The target was an S24 family peptidase from Aliarcobacter butzleri, possibly a single domain of the full protein. Its site spanned several strands and neighbouring loops, mixing hydrophobic side chains with polar and charged ones.

Target sequence: MGQFSVKKFNHLDQQPLIIDTQVLDYINSNYKYTELIKANGDSMYPFIHEDSLIFVDTSNKDINNKDVFVVNVNDELFIKQIIYQDNSFILKSFNSDYKDINVKADELFVIGRVKGVLNKI

The binder was a nanobody of 116 residues, numbered sequentially rather than by an antibody scheme.

Starting sequence: EVQLVESGGGLVQAGGSLGLSCSASGLTFSTHLMGWYRQAPGKQREFVARILNDGETRYADTVKGRFTISRDNAKNTVYLQMNSLKPEDTAVYYCSSLSLNNEKYWGQGTLVTVSS

The predicted pose of the binder on its target:
Amino acid sequence: MGQFSVKKFNHLDQQPLIIDTQVLDYINSNYKYTELIKANGDSMYPFIHEDSLIFVDTSNKDINNKDVFVVNVNDELFIKQIIYQDNSFILKSFNSDYKDINVKADELFVIGRVKGVLNKI
Amino acid sequence: EVQLVESGGGLVQAGGSLGLSCSASGLTFSTHLMGWYRQAPGKQREFVARILNDGETRYADTVKGRFTISRDNAKNTVYLQMNSLKPEDTAVYYCSSLSLNNEKYWGQGTLVTVSS
Repeated sequence: MGQFSVKKFNHLDQQPLIIDTQVLDYINSNYKYTELIKANGDSMYPFIHEDSLIFVDTSNKDINNKDVFVVNVNDELFIKQIIYQDNSFILKSFNSDYKDINVKADELFVIGRVKGVLNKI
Repeated sequence: EVQLVESGGGLVQAGGSLGLSCSASGLTFSTHLMGWYRQAPGKQREFVARILNDGETRYADTVKGRFTISRDNAKNTVYLQMNSLKPEDTAVYYCSSLSLNNEKYWGQGTLVTVSS
């Protein structure tokens, strides 16, 4: 019965969205720790289109080579796959026009796991 | 209308301590990554410390063990406690925030002068 509630996402392109928490349950994202961000650029095309909405579960930070993560490196956030190799991380884009980014293990911080995408067509 | 306002800067003798604070408004503070940068006269701005939205911290090597960043999400405030200050720490200290949409904001800076 906790599915009568909604979650409001603010500061997203200055147009807040109200989402039924059942949507968050469907994508298996913890509704209390879900953030909604707008994709800038096309580095994860065709998986994530430019200006698409991305559901990020900030409570789920365990790295694996299957999922897509939002990560912080220095002054930037990236939306990438993460490959662990030789005591470092390789941040990979689905779009082959983008080069891999190599990051020392102690310079990468996981913000959360991408659990859902609303692509614009 | 995001505003970051630093305070706590001043003159202090080498070996002393100083606490900086930065009040944020116009943003959802709990989801921002907060940081401190500094710029000495004639030098490029350099990273000092960062605190993530979940409380994880990172420091520049030059300040590790002497500086502590912390945040109070209820007060929309990030802090920098600076201990064992050296003349090399003299700089304008800037508060920064980074939104989950990769938008970066800066404060006006507060001057810290460490005399020998």

Every structure and every effect on binding described here was a computational prediction, not a measurement. Each trial replaced residues in the baseline, the best binder so far, and was judged against it.

## Trial 1: position 54

In the presence of Asp54 to Gln, predicted binding appeared unaffected. This CDR2 residue traded a salt bridge with target Lys61 for a hydrogen bond to target Thr58, suggesting that the charge was dispensable here. The baseline stayed.

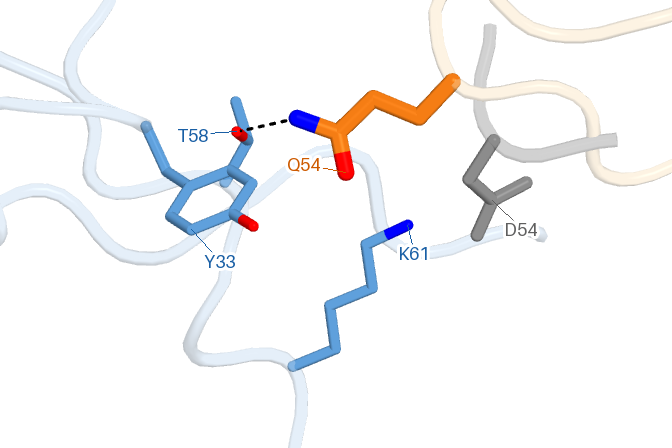
Asp54 to Gln near target Thr58 and Lys61, with the old side chain gray, the new one orange and target residues blue. Here and below, any dashes link polar atoms that lie close in one sampled model; the text counts only contacts that most of the models share.

## Trial 2: positions 28, 33 and 53

For predicted binding, combining Thr28 to Ile, Leu33 to Ile and Asn53 to Gly was inconsequential. In CDR1, Ile28 reached target Asn10, while Ile33 preserved leucine's packing against target Asn72 and Ile111. In CDR2, Asn53 had only grazed the target, so glycine probably sacrificed little. None was kept.

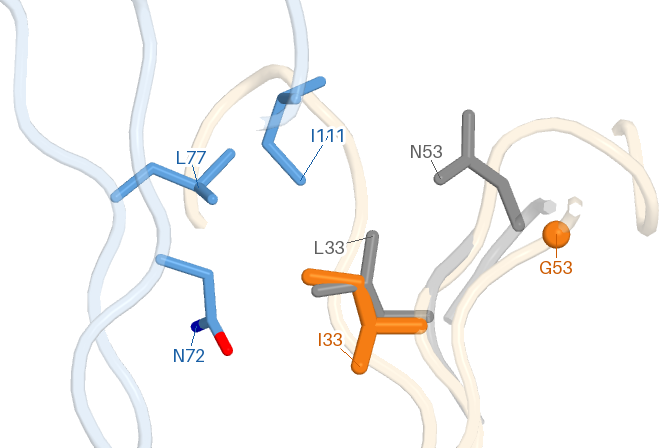
Leu33 to Ile and Asn53 to Gly near target Asn72 and Ile111.

## Trial 3: positions 30, 33 and 53

The model estimated that Ser30 to Arg, Leu33 to Ile and Asn53 to Gly left binding essentially unchanged. Arg30 in CDR1 formed a salt bridge with target Glu35 where serine had made no lasting contact, but position 33 lost target Ile111. Gains and losses may have cancelled, and the baseline stood.

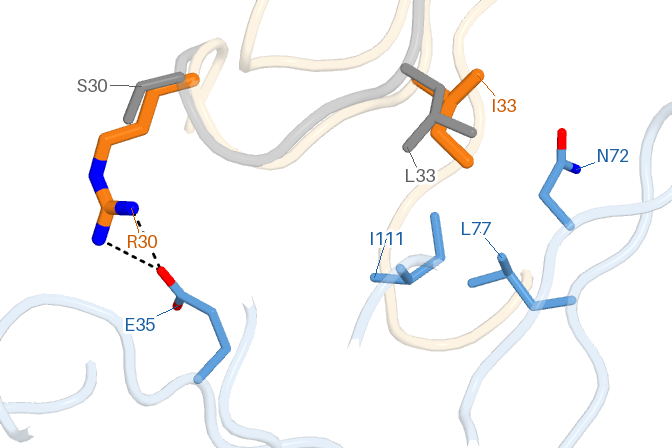
Leu33 to Ile and Ser30 to Arg near target Glu35, Asn72 and Ile111.

## Trial 4: position 33

With Leu33 to Val introduced, predicted affinity fell. Leucine had rested against target Asn72 and Ile111, and the shorter valine may have underfilled that space, although the variant could not be placed reliably. Leucine stayed.

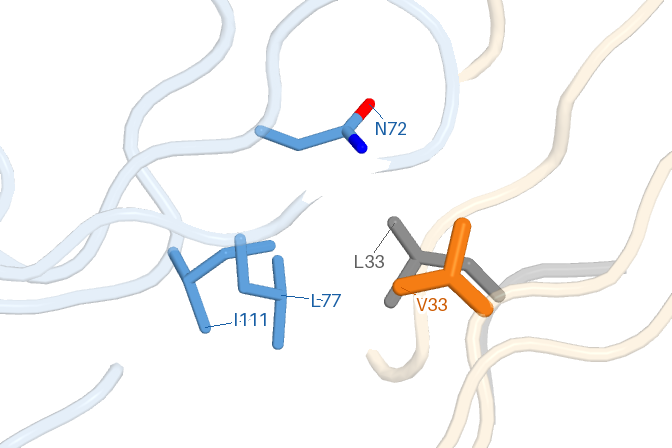
Leu33 to Val near target Asn72, Leu77 and Ile111.

## Trial 5: positions 50, 58 and 100

The variant with Arg50 to Tyr, Arg58 to Asn and Leu100 to Ala was predicted to bind far less strongly than the baseline. In CDR2, Arg50 had paired with target Asp75 and Arg58 had lain against target Phe109. Leu100 in CDR3 had covered target Glu35 and Ile37. No dependable pose emerged to apportion blame, and the set was dropped.

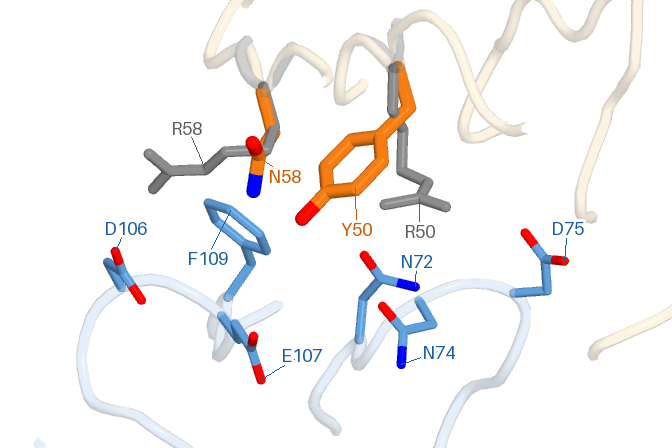
Arg50 to Tyr and Arg58 to Asn, laid onto the earlier pose, near target Asp75, Asp106 and Phe109.

## Trial 6: positions 33, 52 and 58

Engineering in Leu33 to Val, Leu52 to Asn and Arg58 to Gln made the binder a tighter predicted partner. Val33 exchanged target Ile111 for Phe109, a ring that Asn52 and Gln58 also touched, as their predecessors had. Gln58 gave up a hydrogen bond to the target's Asp106 backbone but packed against Glu107, and the unchanged Asn53 gained a hydrogen bond to target Lys61.

Valine alone had been unfavourable, so its effect apparently depended on its neighbours. All three entered the baseline.

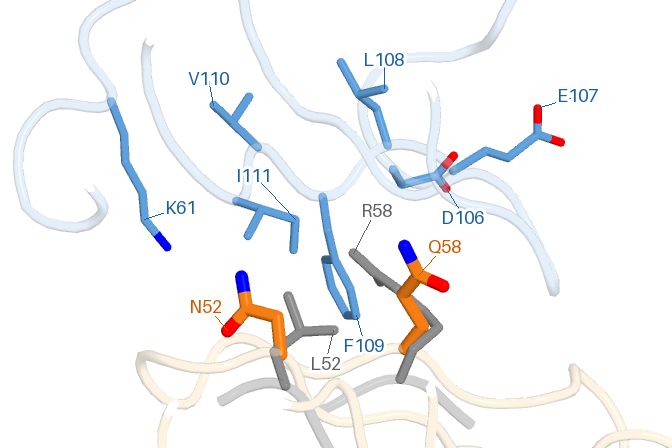
Arg58 to Gln and Leu52 to Asn near target Lys61, Glu107 and Phe109.

## Trial 7: positions 30, 50 and 102

In the presence of Ser30 to Arg, Arg50 to Lys and Asn102 to Gly, predicted binding appeared enhanced. Arg30 paired with target Glu35, despite the like charge of target Lys7 nearby. Lys50 lost arginine's salt bridge to target Asp75, but kept its hydrogen bond to the target's Asn74 backbone and added one to Asn72.

In CDR3, Gly102 surrendered a backbone hydrogen bond with target Leu77, while Leu98 and Leu100 gained packing against target Asn72 and Ile111, respectively. All three replacements were carried forward, with the credit undivided.

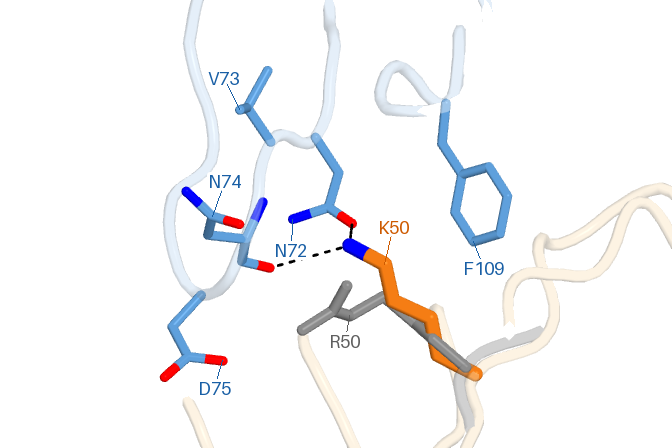
Arg50 to Lys near target Asn72, Asn74 and Asp75.

## Trial 8: positions 30, 33 and 53

For predicted binding, combining Arg30 to Pro, Val33 to Leu and Asn53 to Gly was very harmful. Proline removed the salt bridge to target Glu35, and Leu33 touched target Asn72 instead of Ile111. Asn53 by now hydrogen-bonded to the target's Lys61 and Ile111 backbone, so glycine plausibly cost more than it had earlier. The baseline stayed.

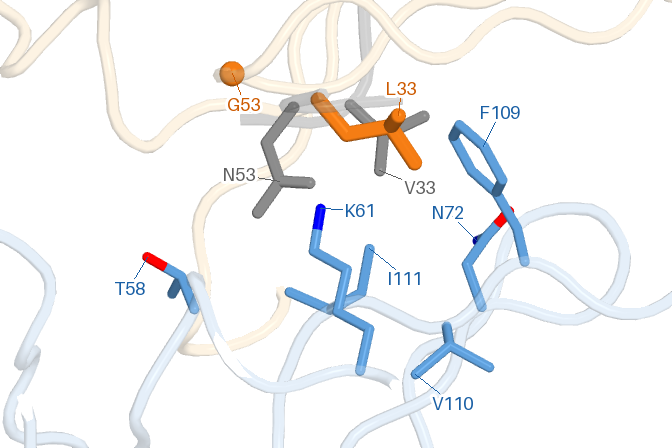
Val33 to Leu and Asn53 to Gly near target Lys61, Phe109 and Ile111.

## Trial 9: position 101

The model estimated that Asn101 to Thr did not appreciably change binding. This CDR3 residue still packed against target Ile37 but lost its hydrogen bond to the target's Lys38 backbone, which therefore seemed inessential. Asparagine was retained.

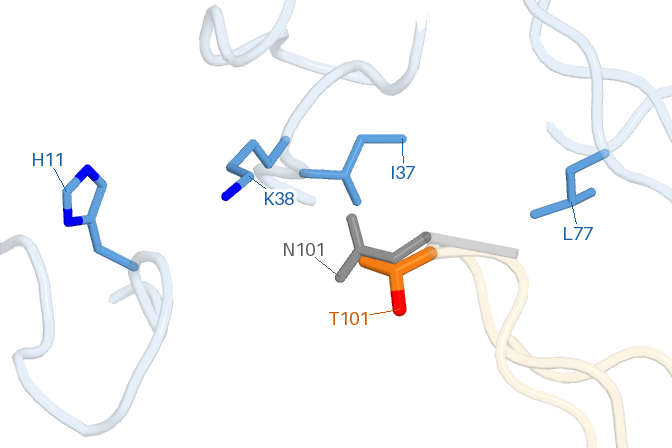
Asn101 to Thr near target Ile37 and Lys38.

## Trial 10: positions 53, 56 and 104

With Asn53 to Thr, Glu56 to Arg and Lys104 to Arg introduced, predicted affinity fell sharply. At stake were Asn53's hydrogen bonds, the packing of CDR2's Glu56 against target Phe109, and the salt bridge from CDR3's Lys104 to target Asp75. The pose was too uncertain to show which mattered, and none was adopted.

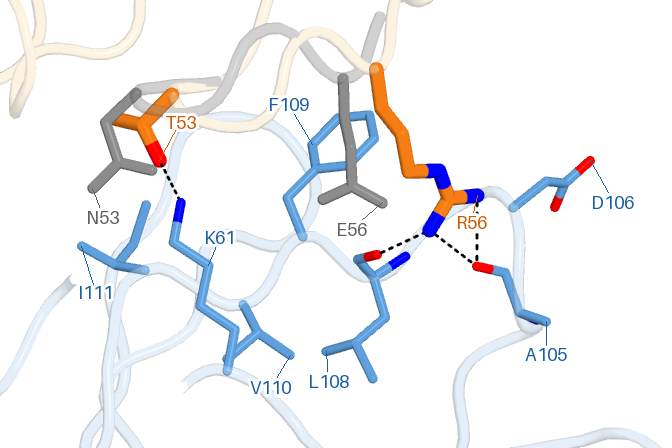
Glu56 to Arg and Asn53 to Thr near target Lys61, Phe109 and Ile111.

## Trial 11: positions 51, 54 and 98

The variant with Ile51 to Thr, Asp54 to Asn and Leu98 to Val was predicted to bind far less strongly. Position 51 in CDR2 remained peripheral, and Asn54 touched target Lys61 without a salt bridge. Val98 merely brushed target Asn72 and Leu77, where leucine had packed. Since neutralizing Asp54 had been tolerated earlier, the shortened residue 98 was a plausible cause. The set was discarded.

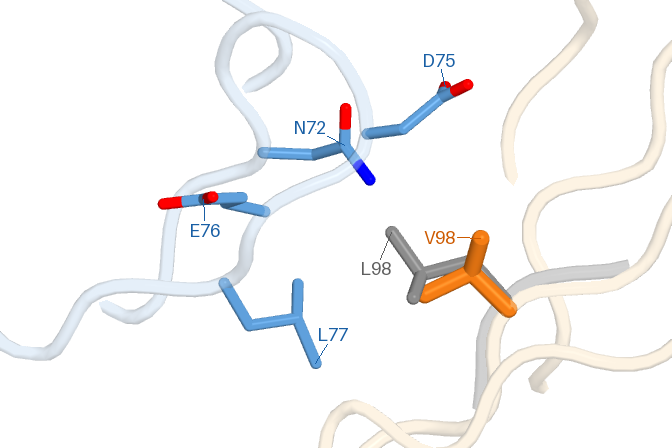
Leu98 to Val near target Asn72, Asp75 and Leu77.

## Trial 12: positions 51, 98 and 102

Engineering in Ile51 to Leu, Leu98 to Ser and Gly102 to Tyr made the binder a much looser predicted partner. Small, polar serine presumably could not reproduce leucine's packing against target Leu77, but without a trustworthy pose the other replacements could not be excluded. The baseline stood.

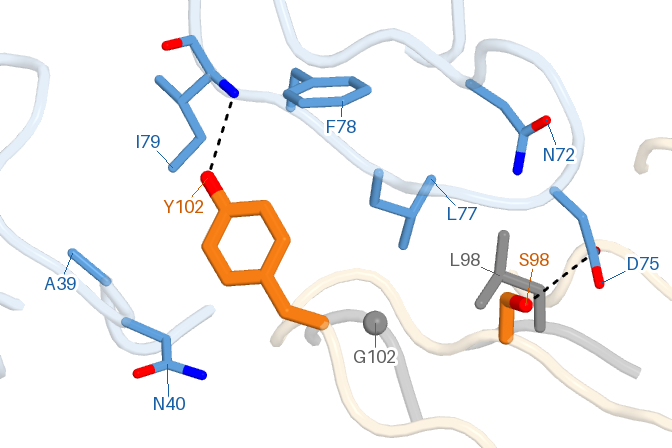
Gly102 to Tyr and Leu98 to Ser near target Asn40, Asn72 and Leu77.

## Trial 13: positions 33, 50 and 52

In the presence of Val33 to Ile, Lys50 to Arg and Asn52 to Leu, predicted binding appeared greatly diminished. Ile33 lost target Phe109 and Ile111, while Arg50 regained target Asp75 but released Asn72. Leu52 could not make asparagine's hydrogen bond to the target's Val110 backbone, and Asn53's hydrogen bonds vanished too. The restored salt bridge evidently did not compensate, and nothing was kept.

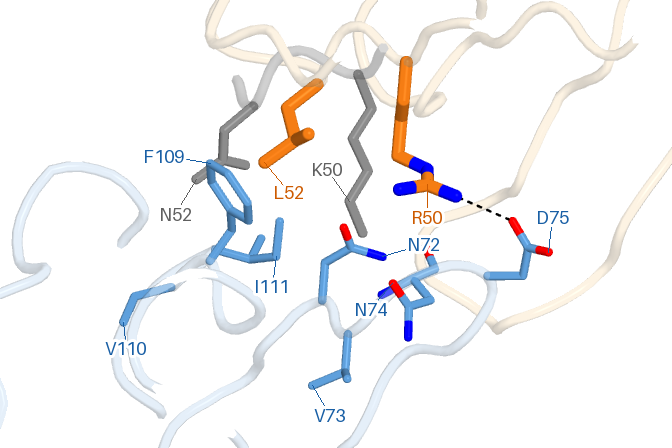
Lys50 to Arg and Asn52 to Leu near target Asn72, Asp75 and Val110.

## Trial 14: positions 30, 100 and 102

For predicted binding, combining Arg30 to Tyr, Leu100 to Phe and Gly102 to Tyr was harmful. Tyr30 reduced the salt bridge with target Glu35 to a hydrogen bond, and Phe100 kept leucine's partners. Tyr102 added contacts along target Ile37, Lys38 and Asn40, while Asn53 lost the target's Ile111 backbone. The extra contacts did not secure a gain, and the baseline stayed.

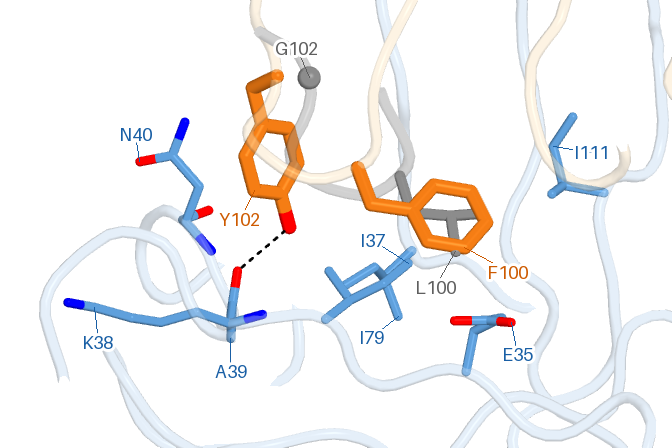
Leu100 to Phe and Gly102 to Tyr near target Glu35, Ile37 and Asn40.

## Trial 15: position 98

The model estimated that Leu98 to Gln diminished binding. Glutamine hydrogen-bonded to the target's Asn72 and Asp75 backbone but abandoned the packing against Leu77. Consistent with the valine and serine variants, this spot seemed to prefer a full-sized hydrophobic side chain. Leucine remained.

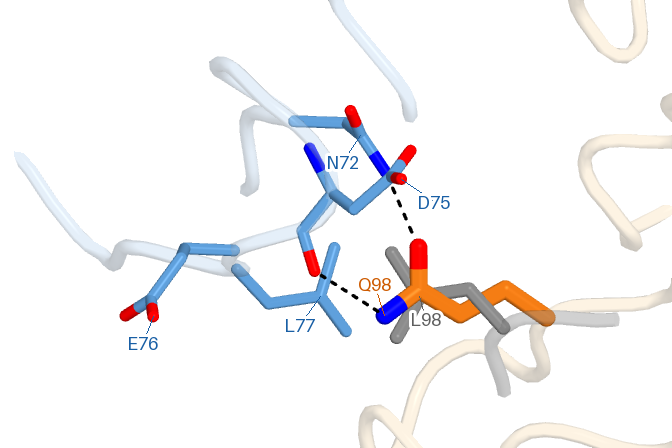
Leu98 to Gln near target Asn72, Asp75 and Leu77.

## Trial 16: position 101

With Asn101 to Gln introduced, predicted affinity rose. The longer amide kept the hydrogen bond to the target's Lys38 backbone and packed against Lys38 instead of Ile37, which Leu100 also released. Its reach may have allowed a fit unavailable to asparagine or threonine. Gln101 joined the baseline.

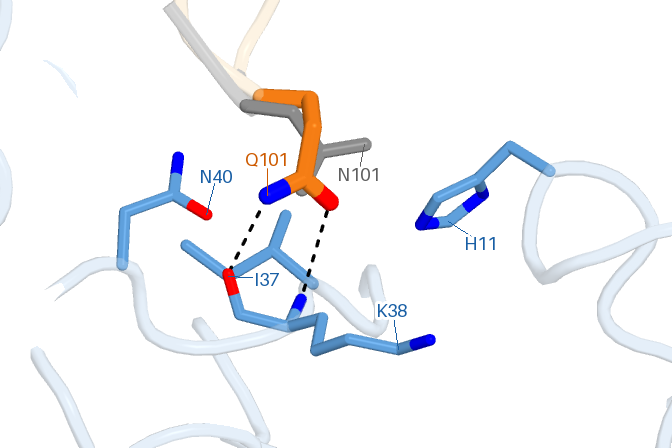
Asn101 to Gln near target Ile37 and Lys38.

## Trial 17: positions 28, 53 and 104

The variant with Thr28 to Ser, Asn53 to Gly and Lys104 to Pro was predicted to bind far less strongly. Position 28 stayed marginal, but Gly53 lost the hydrogen bonds to target Lys61 and Ile111, and Pro104 lost the salt bridge to target Asp75. Either loss could have contributed, and the set was dropped.

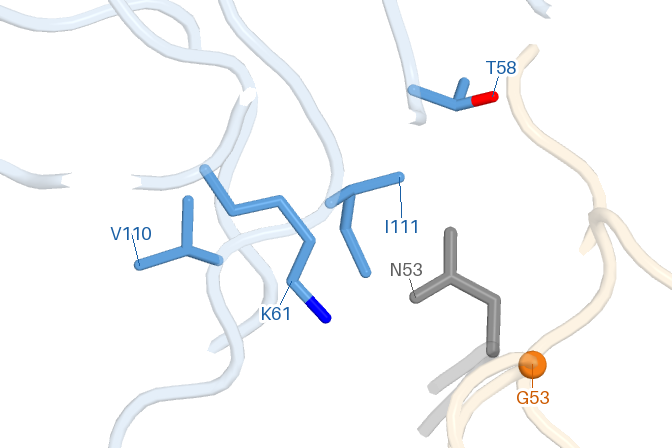
Asn53 to Gly near target Lys61 and Ile111.

## Trial 18: positions 33, 52 and 54

Engineering in Val33 to Thr, Asn52 to Phe and Asp54 to Trp made the binder a much looser predicted partner. A hydroxyl replaced a methyl beside target Phe109 and Ile111, and bulky rings replaced the polar partners of target Val110 and Lys61. Crowding was conceivable, but no reliable pose supported it. The baseline stood.

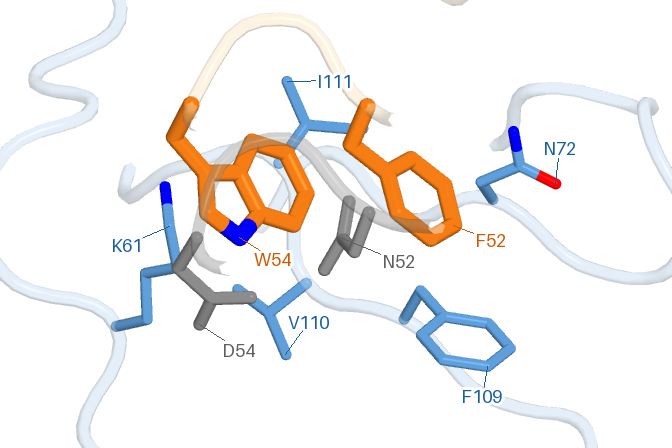
Asn52 to Phe and Asp54 to Trp near target Lys61, Phe109 and Val110.

## The resulting binder

The best design came from trial 16 and carried Ser30 to Arg, Leu33 to Val, Arg50 to Lys, Leu52 to Asn, Arg58 to Gln, Asn101 to Gln and Asn102 to Gly. It was predicted to bind far better than the start, with moderate confidence in its interface.

Final sequence: EVQLVESGGGLVQAGGSLGLSCSASGLTFRTHVMGWYRQAPGKQREFVAKINNDGETQYADTVKGRFTISRDNAKNTVYLQMNSLKPEDTAVYYCSSLSLQGEKYWGQGTLVTVSS

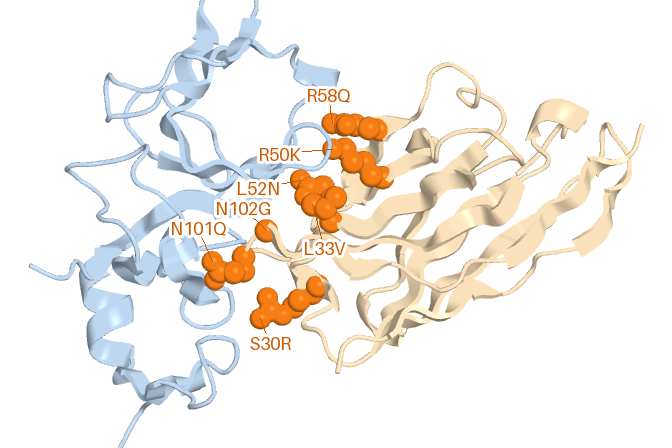
The final complex, with the target pale blue, the binder pale orange and side chains differing from the start as orange spheres.

The predictions favoured hydrophobic cover for target Leu77, Phe109 and Ile111, supplied by binder Leu98, Val33 and Leu100, with Val33 favoured only alongside other changes. Around these, they favoured amides at binder positions 52, 53, 58 and 101 that bonded to the target's backbone, and Lys50 facing target Asn72 and Asn74. Binder Arg30, Lys104 and Asp54 complemented target Glu35, Asp75 and Lys61, although the last pairing had been dispensable at the start.

The clearest single-residue lessons were to favour glutamine at 101 and avoid trading Leu98's packing for hydrogen bonds. Less certainly, because the evidence came from combinations, the predictions argued against bulky aromatics at 52, 54 and 102, and against removing Asn53 once it engaged the target.